# A helical minibinder against the corin FZ domain

This site on the FZ domain of human atrial natriuretic peptide-converting enzyme (corin) is a largely helical patch of aromatic and aliphatic side chains, interspersed with lysine, arginine and asparagine. A binder has to cover the nonpolar surface while leaving the polar groups either solvated or paired.

Target sequence: RNTSACMNITHSQCQMLPYHATLTPLLSVVRNMEMEKFLKFFTYLHRLSCYQHIMLFGCTLAFPECIIDGDDSHGLLPCRSFCEAAKEGCESVLGMVNYSWPDFLRCSQFRNQTESSNVSRICFSP

Starting binder, 66 residues: MTLRERLLNEAAREARGGVNAKQRALDATGLGEAEKADTDFFIFVEGLRKLFEKLEDKLERARRAA

This is the structural model for those sequences.
Amino acid sequence: RNTSACMNITHSQCQMLPYHATLTPLLSVVRNMEMEKFLKFFTYLHRLSCYQHIMLFGCTLAFPECIIDGDDSHGLLPCRSFCEAAKEGCESVLGMVNYSWPDFLRCSQFRNQTESSNVSRICFSP
Amino acid sequence: MTLRERLLNEAAREARGGVNAKQRALDATGLGEAEKADTDFFIFVEGLRKLFEKLEDKLERARRAA
Repeated sequence: RNTSACMNITHSQCQMLPYHATLTPLLSVVRNMEMEKFLKFFTYLHRLSCYQHIMLFGCTLAFPECIIDGDDSHGLLPCRSFCEAAKEGCESVLGMVNYSWPDFLRCSQFRNQTESSNVSRICFSP
Repeated sequence: MTLRERLLNEAAREARGGVNAKQRALDATGLGEAEKADTDFFIFVEGLRKLFEKLEDKLERARRAA
């Protein structure tokens, strides 16, 4: 069986992630951005202190958790509720510079974690 | 209202003009919509950087005055 899609997280700003294995970004917009510039968005929001876990949120998009499932692997995106907390905390700061929560980060694209105890984790939340 | 909140509002007023000017310049270009969206995002990342830098400077000045 080949799990070559999973790789290590080497970026210093995302060493707070509670997992070590990642894969290429799942969102195409994030995959196509220069990683340093993408992460700076969350870095400055973190420095402006608008949401406790904003850097964690950004890091889960940059380095999705790689889950090995039998012969295959897949990545997790942040949960919708995690996205909504980030947006709620930081949207007013973005408004101060006449910006809003980016469309490529719209929370409706993310799944909610199921409440069933028999279902595996389908998204990441802190 | 806390001192930090007041200084943040002041820093935001000072940062907004540069962001608005860059956004207007981008809107005037002939770039495709995808390229405009990418450039727009980076304009606002720079705007957040300026906001933070102006806030930090104001907090430092307030600390020295105390």

All structures and outcomes here are computed, with no assay behind them. Each candidate is built on and compared with the parent, the best design so far. Target residues are always marked as such, and all others belong to the binder.

## Helix 2 and the helix 1 arginine

With F44I/V45Y, the binder is predicted to hold the target far more loosely. I44 keeps target Y99 but trades target V97 and N98 for target F41 and P102. Y45 leaves target F41 for target Y44, and L51 and F52 both lose target L48. The bulky tyrosine may displace helix 2, though neither change is tested alone.

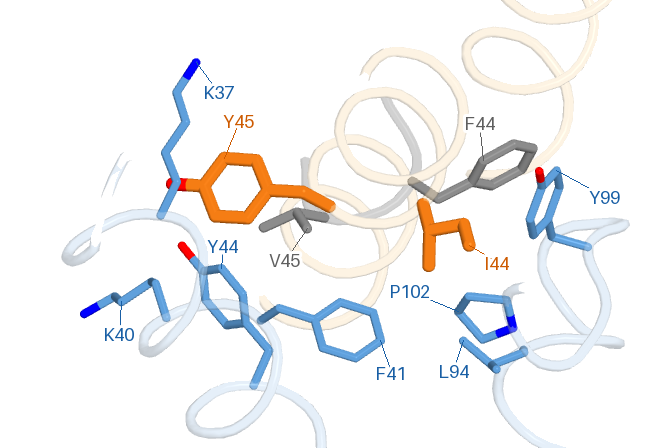
F44I/V45Y near target K40, F41, Y44 and Y99, with old side chains gray, new ones orange and target residues blue. Throughout, dashed lines are the polar contacts of just the one model drawn; some don't hold up in repeat predictions, and the text doesn't count them.

The modelled interface after R16S/F52W is far less stable. R16 lies along target M96, V97 and N98 and hydrogen-bonds to the backbone of target M96, whereas serine only grazes that methionine. W52 meets the same residues as F52, so the more visible loss is on helix 1.

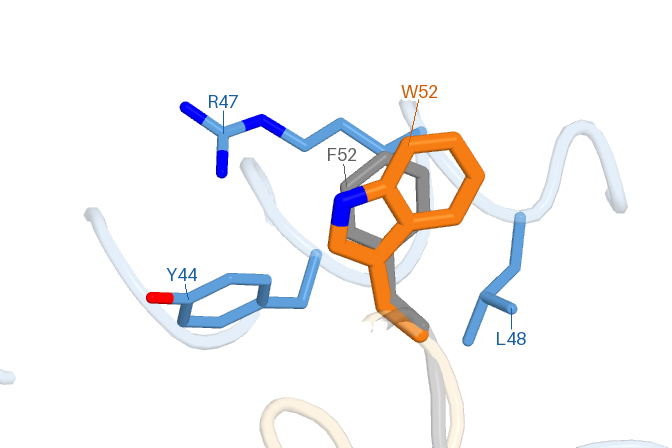
F52W beside target Y44, R47 and L48.

Against the parent, R49F/F52W is predicted to bind far more weakly. In the parent, both positions rest on target Y44, and F52 also reaches target R47 and L48. The candidate cannot be placed reliably, so there are no new contacts to explain the drop.

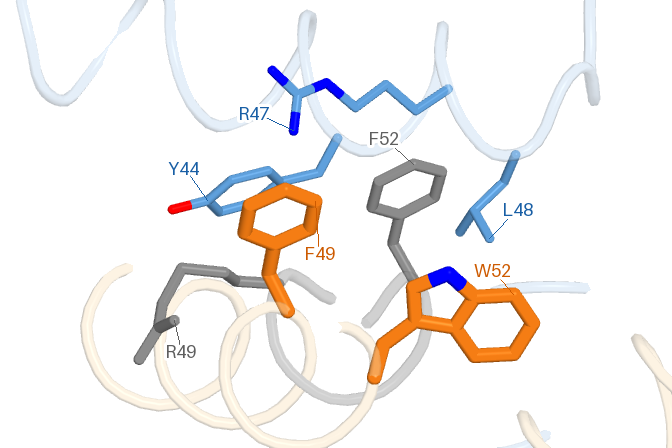
R49F/F52W with target Y44, R47 and L48.

The binder bearing R16S alone is expected to stick far worse than the parent. Its placement is uncertain too, but serine is enough to cause a large loss without F52W. It is probably too short to cover target M96, V97 and N98 as arginine does.

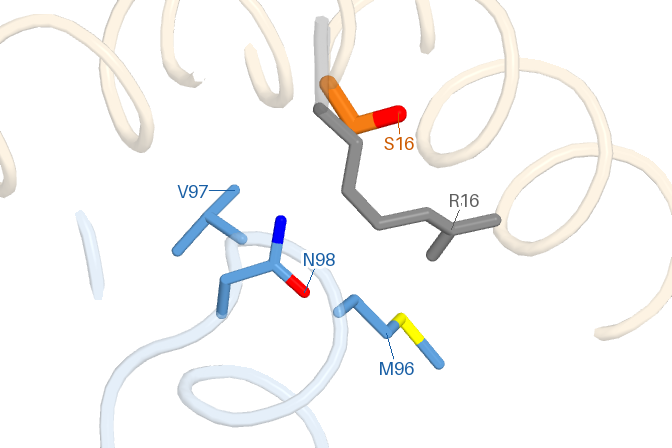
R16S beside target M96, V97 and N98.

With D40R, predicted binding goes up. D40 only brushes target Y99, and R40 has no consistent partner in this model, so contacts do not explain the gain. A longer-range effect of reversing the charge is possible. This candidate becomes the parent.

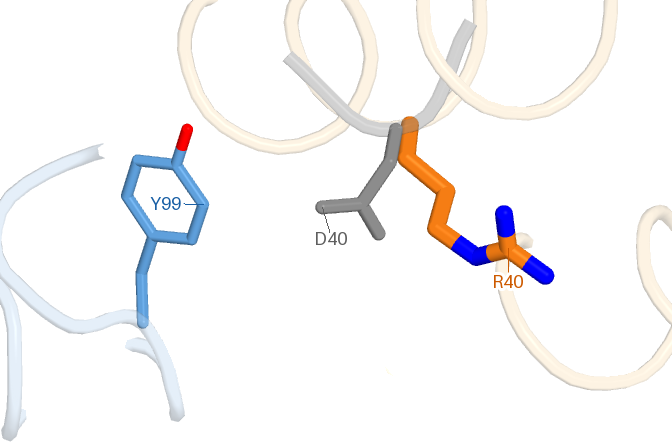
D40R near target Y99.

## The faces against target Y44 and V97

V45L/R49T makes the computed binding far looser. L45 keeps target F41 but drops target K40, while T49 still touches target Y44. Nearby, L48 loses target F41 and L94. Hydrogen bonds appear from R4 and Q23 to the target backbone, but apparently cannot make up for the disturbed central packing.

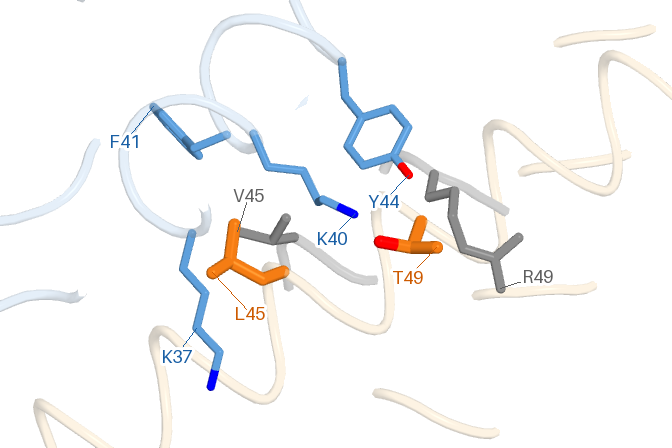
V45L/R49T with target K37, K40, F41 and Y44.

After A12W/F52W, the interface is predicted to be far less stable. A12 simply sits against target M96, whereas W12 also reaches target V97 and hydrogen-bonds to the methionine's backbone. R16 loses its own bond to that backbone, N20 loses its bond to target N98, and W52 leaves target Y44. W12 seems to gain contacts at its neighbours' expense, though either tryptophan could be responsible.

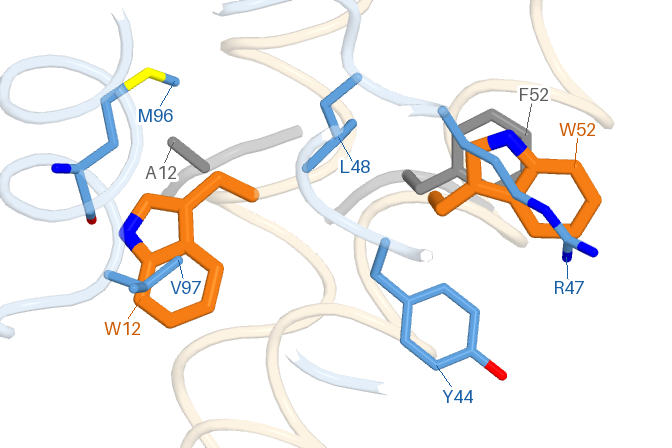
A12W/F52W with target Y44, R47, L48, M96 and V97.

Compared with the parent, R16I/F52V binds slightly tighter in the prediction. I16 gives up arginine's backbone hydrogen bond but stays against target V97 and N98. Read alongside R16S, this suggests that nonpolar coverage matters more here than the bond. V52 retains target Y44, R47 and L48, and its smaller size may let helix 2 settle: V45 and L48 now reach target Y44, and E56 forms a salt bridge with target R47. Both changes carry forward.

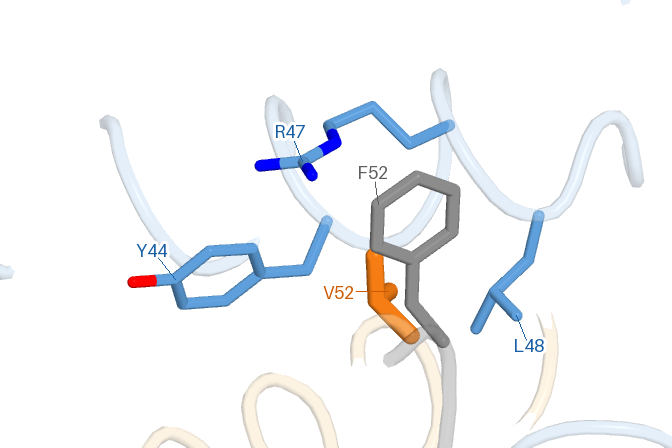
F52V against target Y44, R47 and L48.

The binder carrying D38E/F44A is predicted to stick better than the parent. E38 skims target M33, where D38 has no regular partner. A44 keeps target Y99 but releases target V97 and N98, and Q23 now hydrogen-bonds to both the backbone and side chain of target N98. Removing the ring may make room for this polar pairing, although the two changes are not separated. Both join the parent.

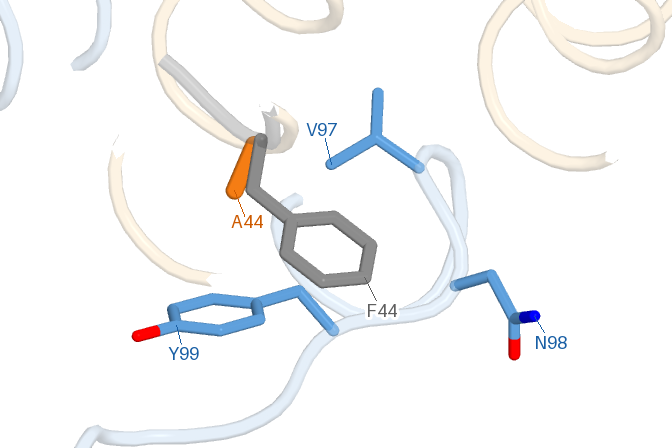
F44A beside target V97, N98 and Y99.

## Helix 2 along target M33, K37 and F41

For F42D/V52A, predicted binding stays about level, and the parent is retained. F42 lies on target M33 and K37, while aspartate gives up the methionine and forms a salt bridge with the lysine, as does E38. A52 loses target Y44. The new charge pairs may offset the lost packing.

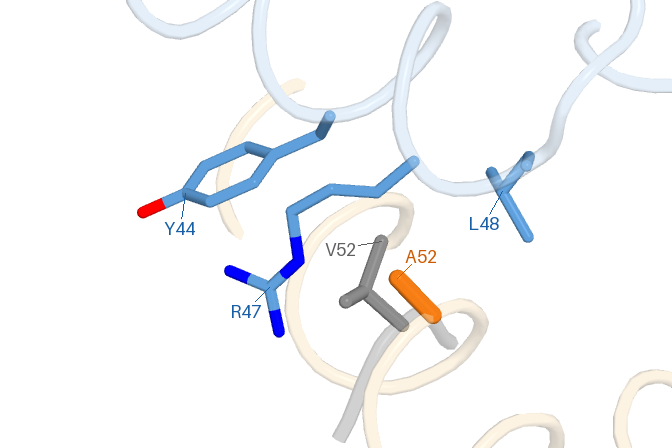
V52A with target Y44, R47 and L48.

With V45M, the binder is expected to hold the target much as the parent does. The flexible methionine keeps valine's contacts with target K40, F41 and Y44 and extends to target K37. R40, which touches target Y99 in the current parent, loses that contact. The extra reach brings no net gain, and V45 stays.

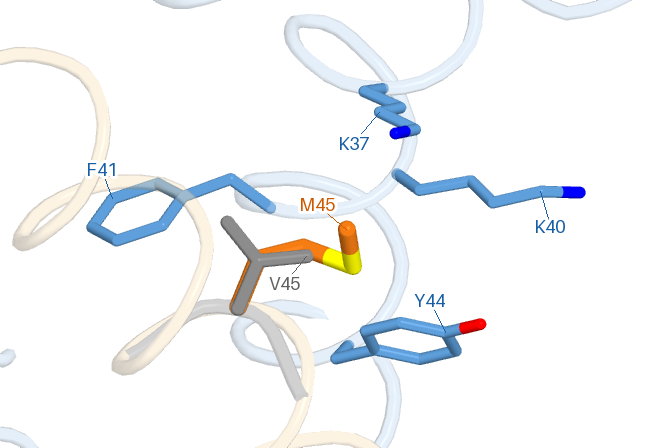
V45M among target K37, K40, F41 and Y44.

The computed interface after F42Y/R49W is about as stable as before. Y42 preserves the ring's packing against target M33 and K37 and adds a hydrogen bond to the backbone of target E34, perhaps merely replacing one with water. W49 rests on target Y44, as arginine does. Neither change is kept.

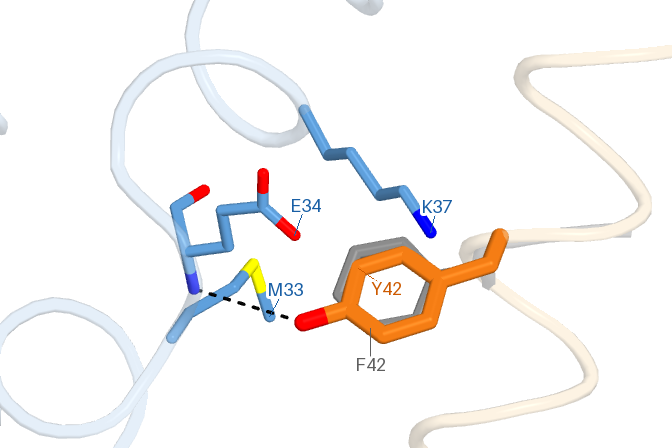
F42Y beside target M33, E34 and K37.

Relative to the parent, V19Y/F41W is predicted to bind far more weakly. F41 nestles among target M33, F38, F41, Y99 and F104, and tryptophan additionally reaches target F42, P102 and L105. Y19 keeps target V97 and bonds to the backbone of target M96. However, I16 loses target V97, and both N20 and Q23 lose hydrogen bonding to target N98. Either larger side chain could be pushing helix 1 out of position.

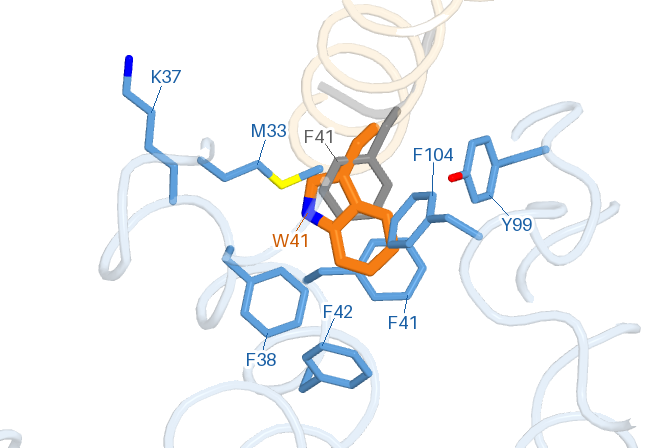
F41W among target M33, F38, F41, F42, Y99 and F104.

The binder with F41I/R49Y sticks worse than the parent in the model. I41 retains target M33 and F104 but loses the rings of target F38, F41 and Y99. Because Y49 still meets target Y44, the missing phenyl ring is the likelier cause, though it is not isolated.

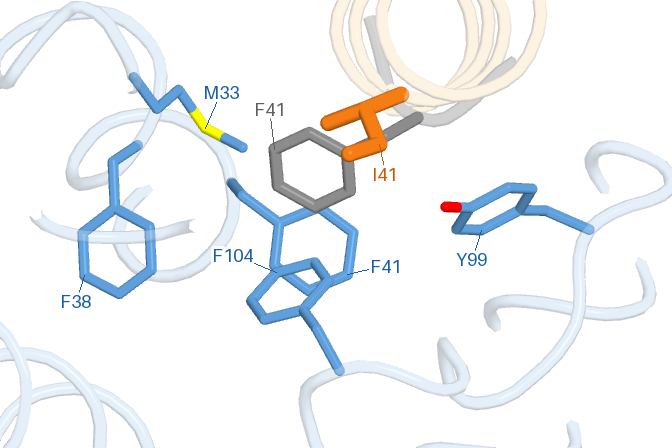
F41I with target M33, F38, F41, Y99 and F104.

T29S/V52A leaves predicted binding essentially where it is. Loop position 29 makes no lasting contact with either side chain. A52 again loses target Y44 while holding target R47 and L48, which suggests that little bulk is needed here. The parent is unchanged.

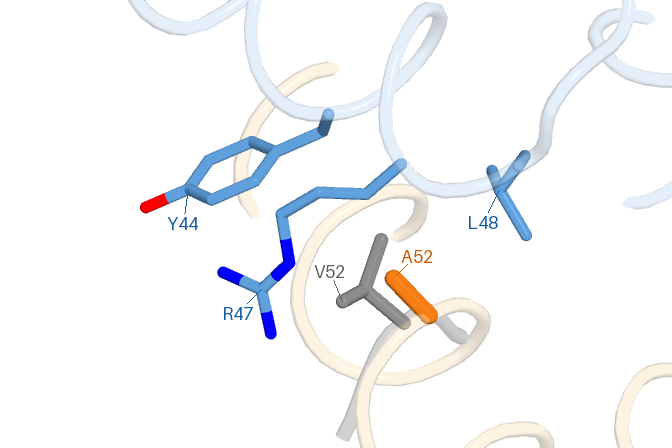
V52A near target Y44, R47 and L48.

## Helix 1 at target M96 and the middle of helix 2

L8Y/F42N is predicted to loosen binding. L8 touches only target M96, while tyrosine adds target L48 and V93 and a hydrogen bond to the backbone of target L48. N42 hydrogen-bonds to target K37 but loses target M33, without the salt bridge that aspartate offers. That trade, or the cost of burying the tyrosine hydroxyl, may explain the decline.

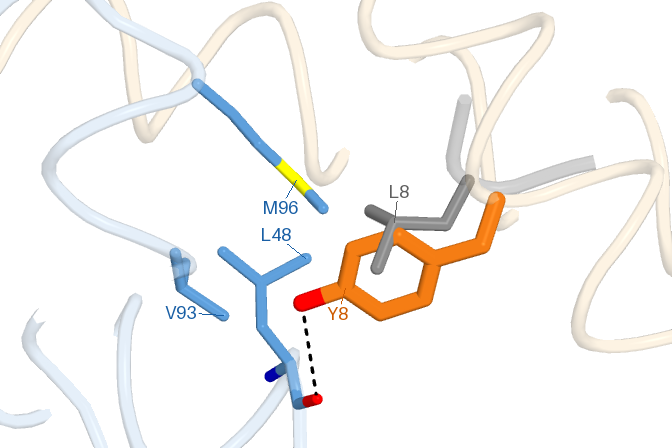
L8Y beside target L48, V93 and M96.

After L8F/I16Y, the modelled interface is roughly as stable as the parent's. F8 extends to target L48 and V93. Y16 keeps target V97 and N98, adds target M96 and hydrogen-bonds to the asparagine. Meanwhile N20 loses its bond to target N98 and L51 leaves target M96, so gains and losses plausibly cancel. Neither change carries forward.

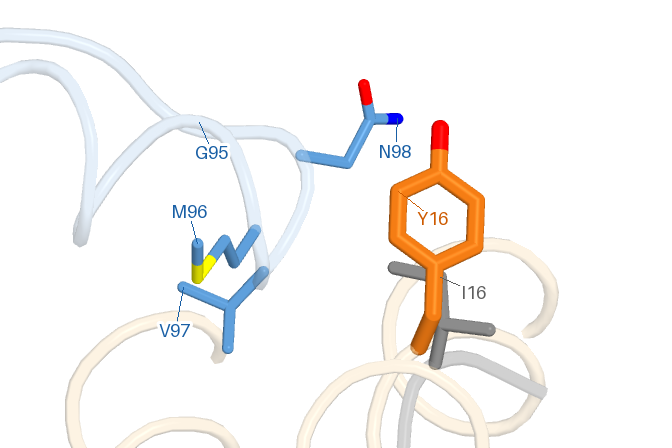
I16Y along target G95, M96, V97 and N98.

V45I and the parent are predicted to bind about equally. Isoleucine keeps target F41 and Y44 and exchanges target K40 for target K37. It shares valine's branching next to the backbone, which may help it fit the same space. The parent keeps V45.

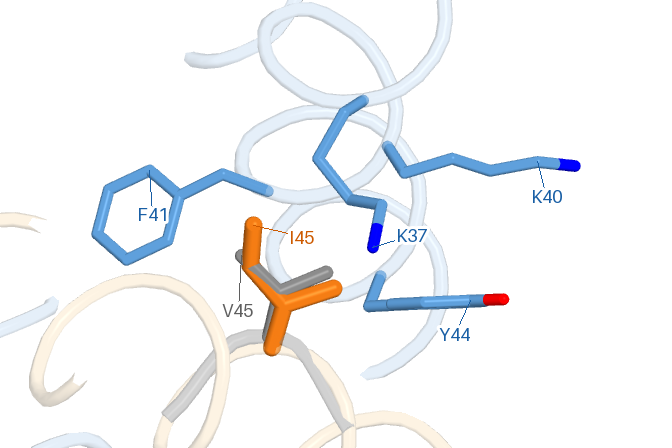
V45I with target K37, K40, F41 and Y44.

## The whole interface

The best design carries R16I/D38E/D40R/F44A/F52V. Its interface is modelled with confidence, and it is predicted to bind far better than the start.

Final sequence: MTLRERLLNEAAREAIGGVNAKQRALDATGLGEAEKAETRFFIAVEGLRKLVEKLEDKLERARRAA

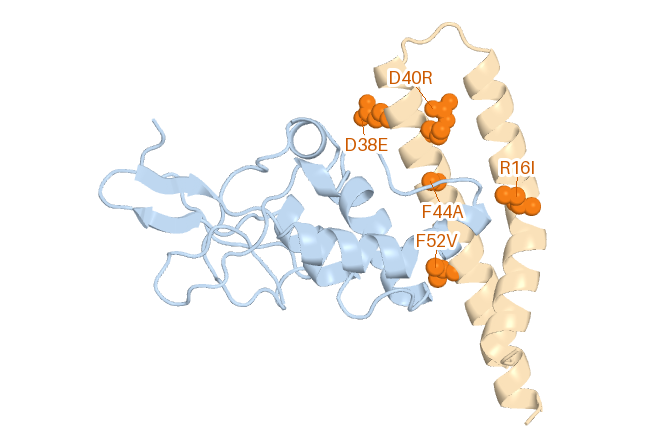
The final complex, with the target pale blue, the binder pale orange and side chains that differ from the start as orange spheres.

The predictions favor a nonpolar stripe along helix 2, with phenylalanine at 41 in the target's aromatic cluster and L48 against target F41, Y44, L45, L94 and V97. Position 45 accepts valine, isoleucine or methionine, while leucine and tyrosine appear only in much poorer pairs. Small side chains suit 44 (alanine) and 52 (valine or alanine). Position 42 appears to accept either a ring against target M33 or an acid paired with target K37. Arginine is preferred to aspartate at 40, for reasons that remain unclear.

On helix 1, the models favor L8 and A12 against target M96, and enough side chain at 16 to cover target V97 and N98. Polar contacts complete the interface: N20 and Q23 with target N98, R4 with target S49 and the backbone of target R47, and E56 with that arginine's side chain.

The predictions argue against serine at 16 and, on the evidence of paired changes only, against isoleucine at 41 and tryptophan at 12, 41 or 52. Added bulk is best avoided where it costs the hydrogen bonds to target N98 without replacing them.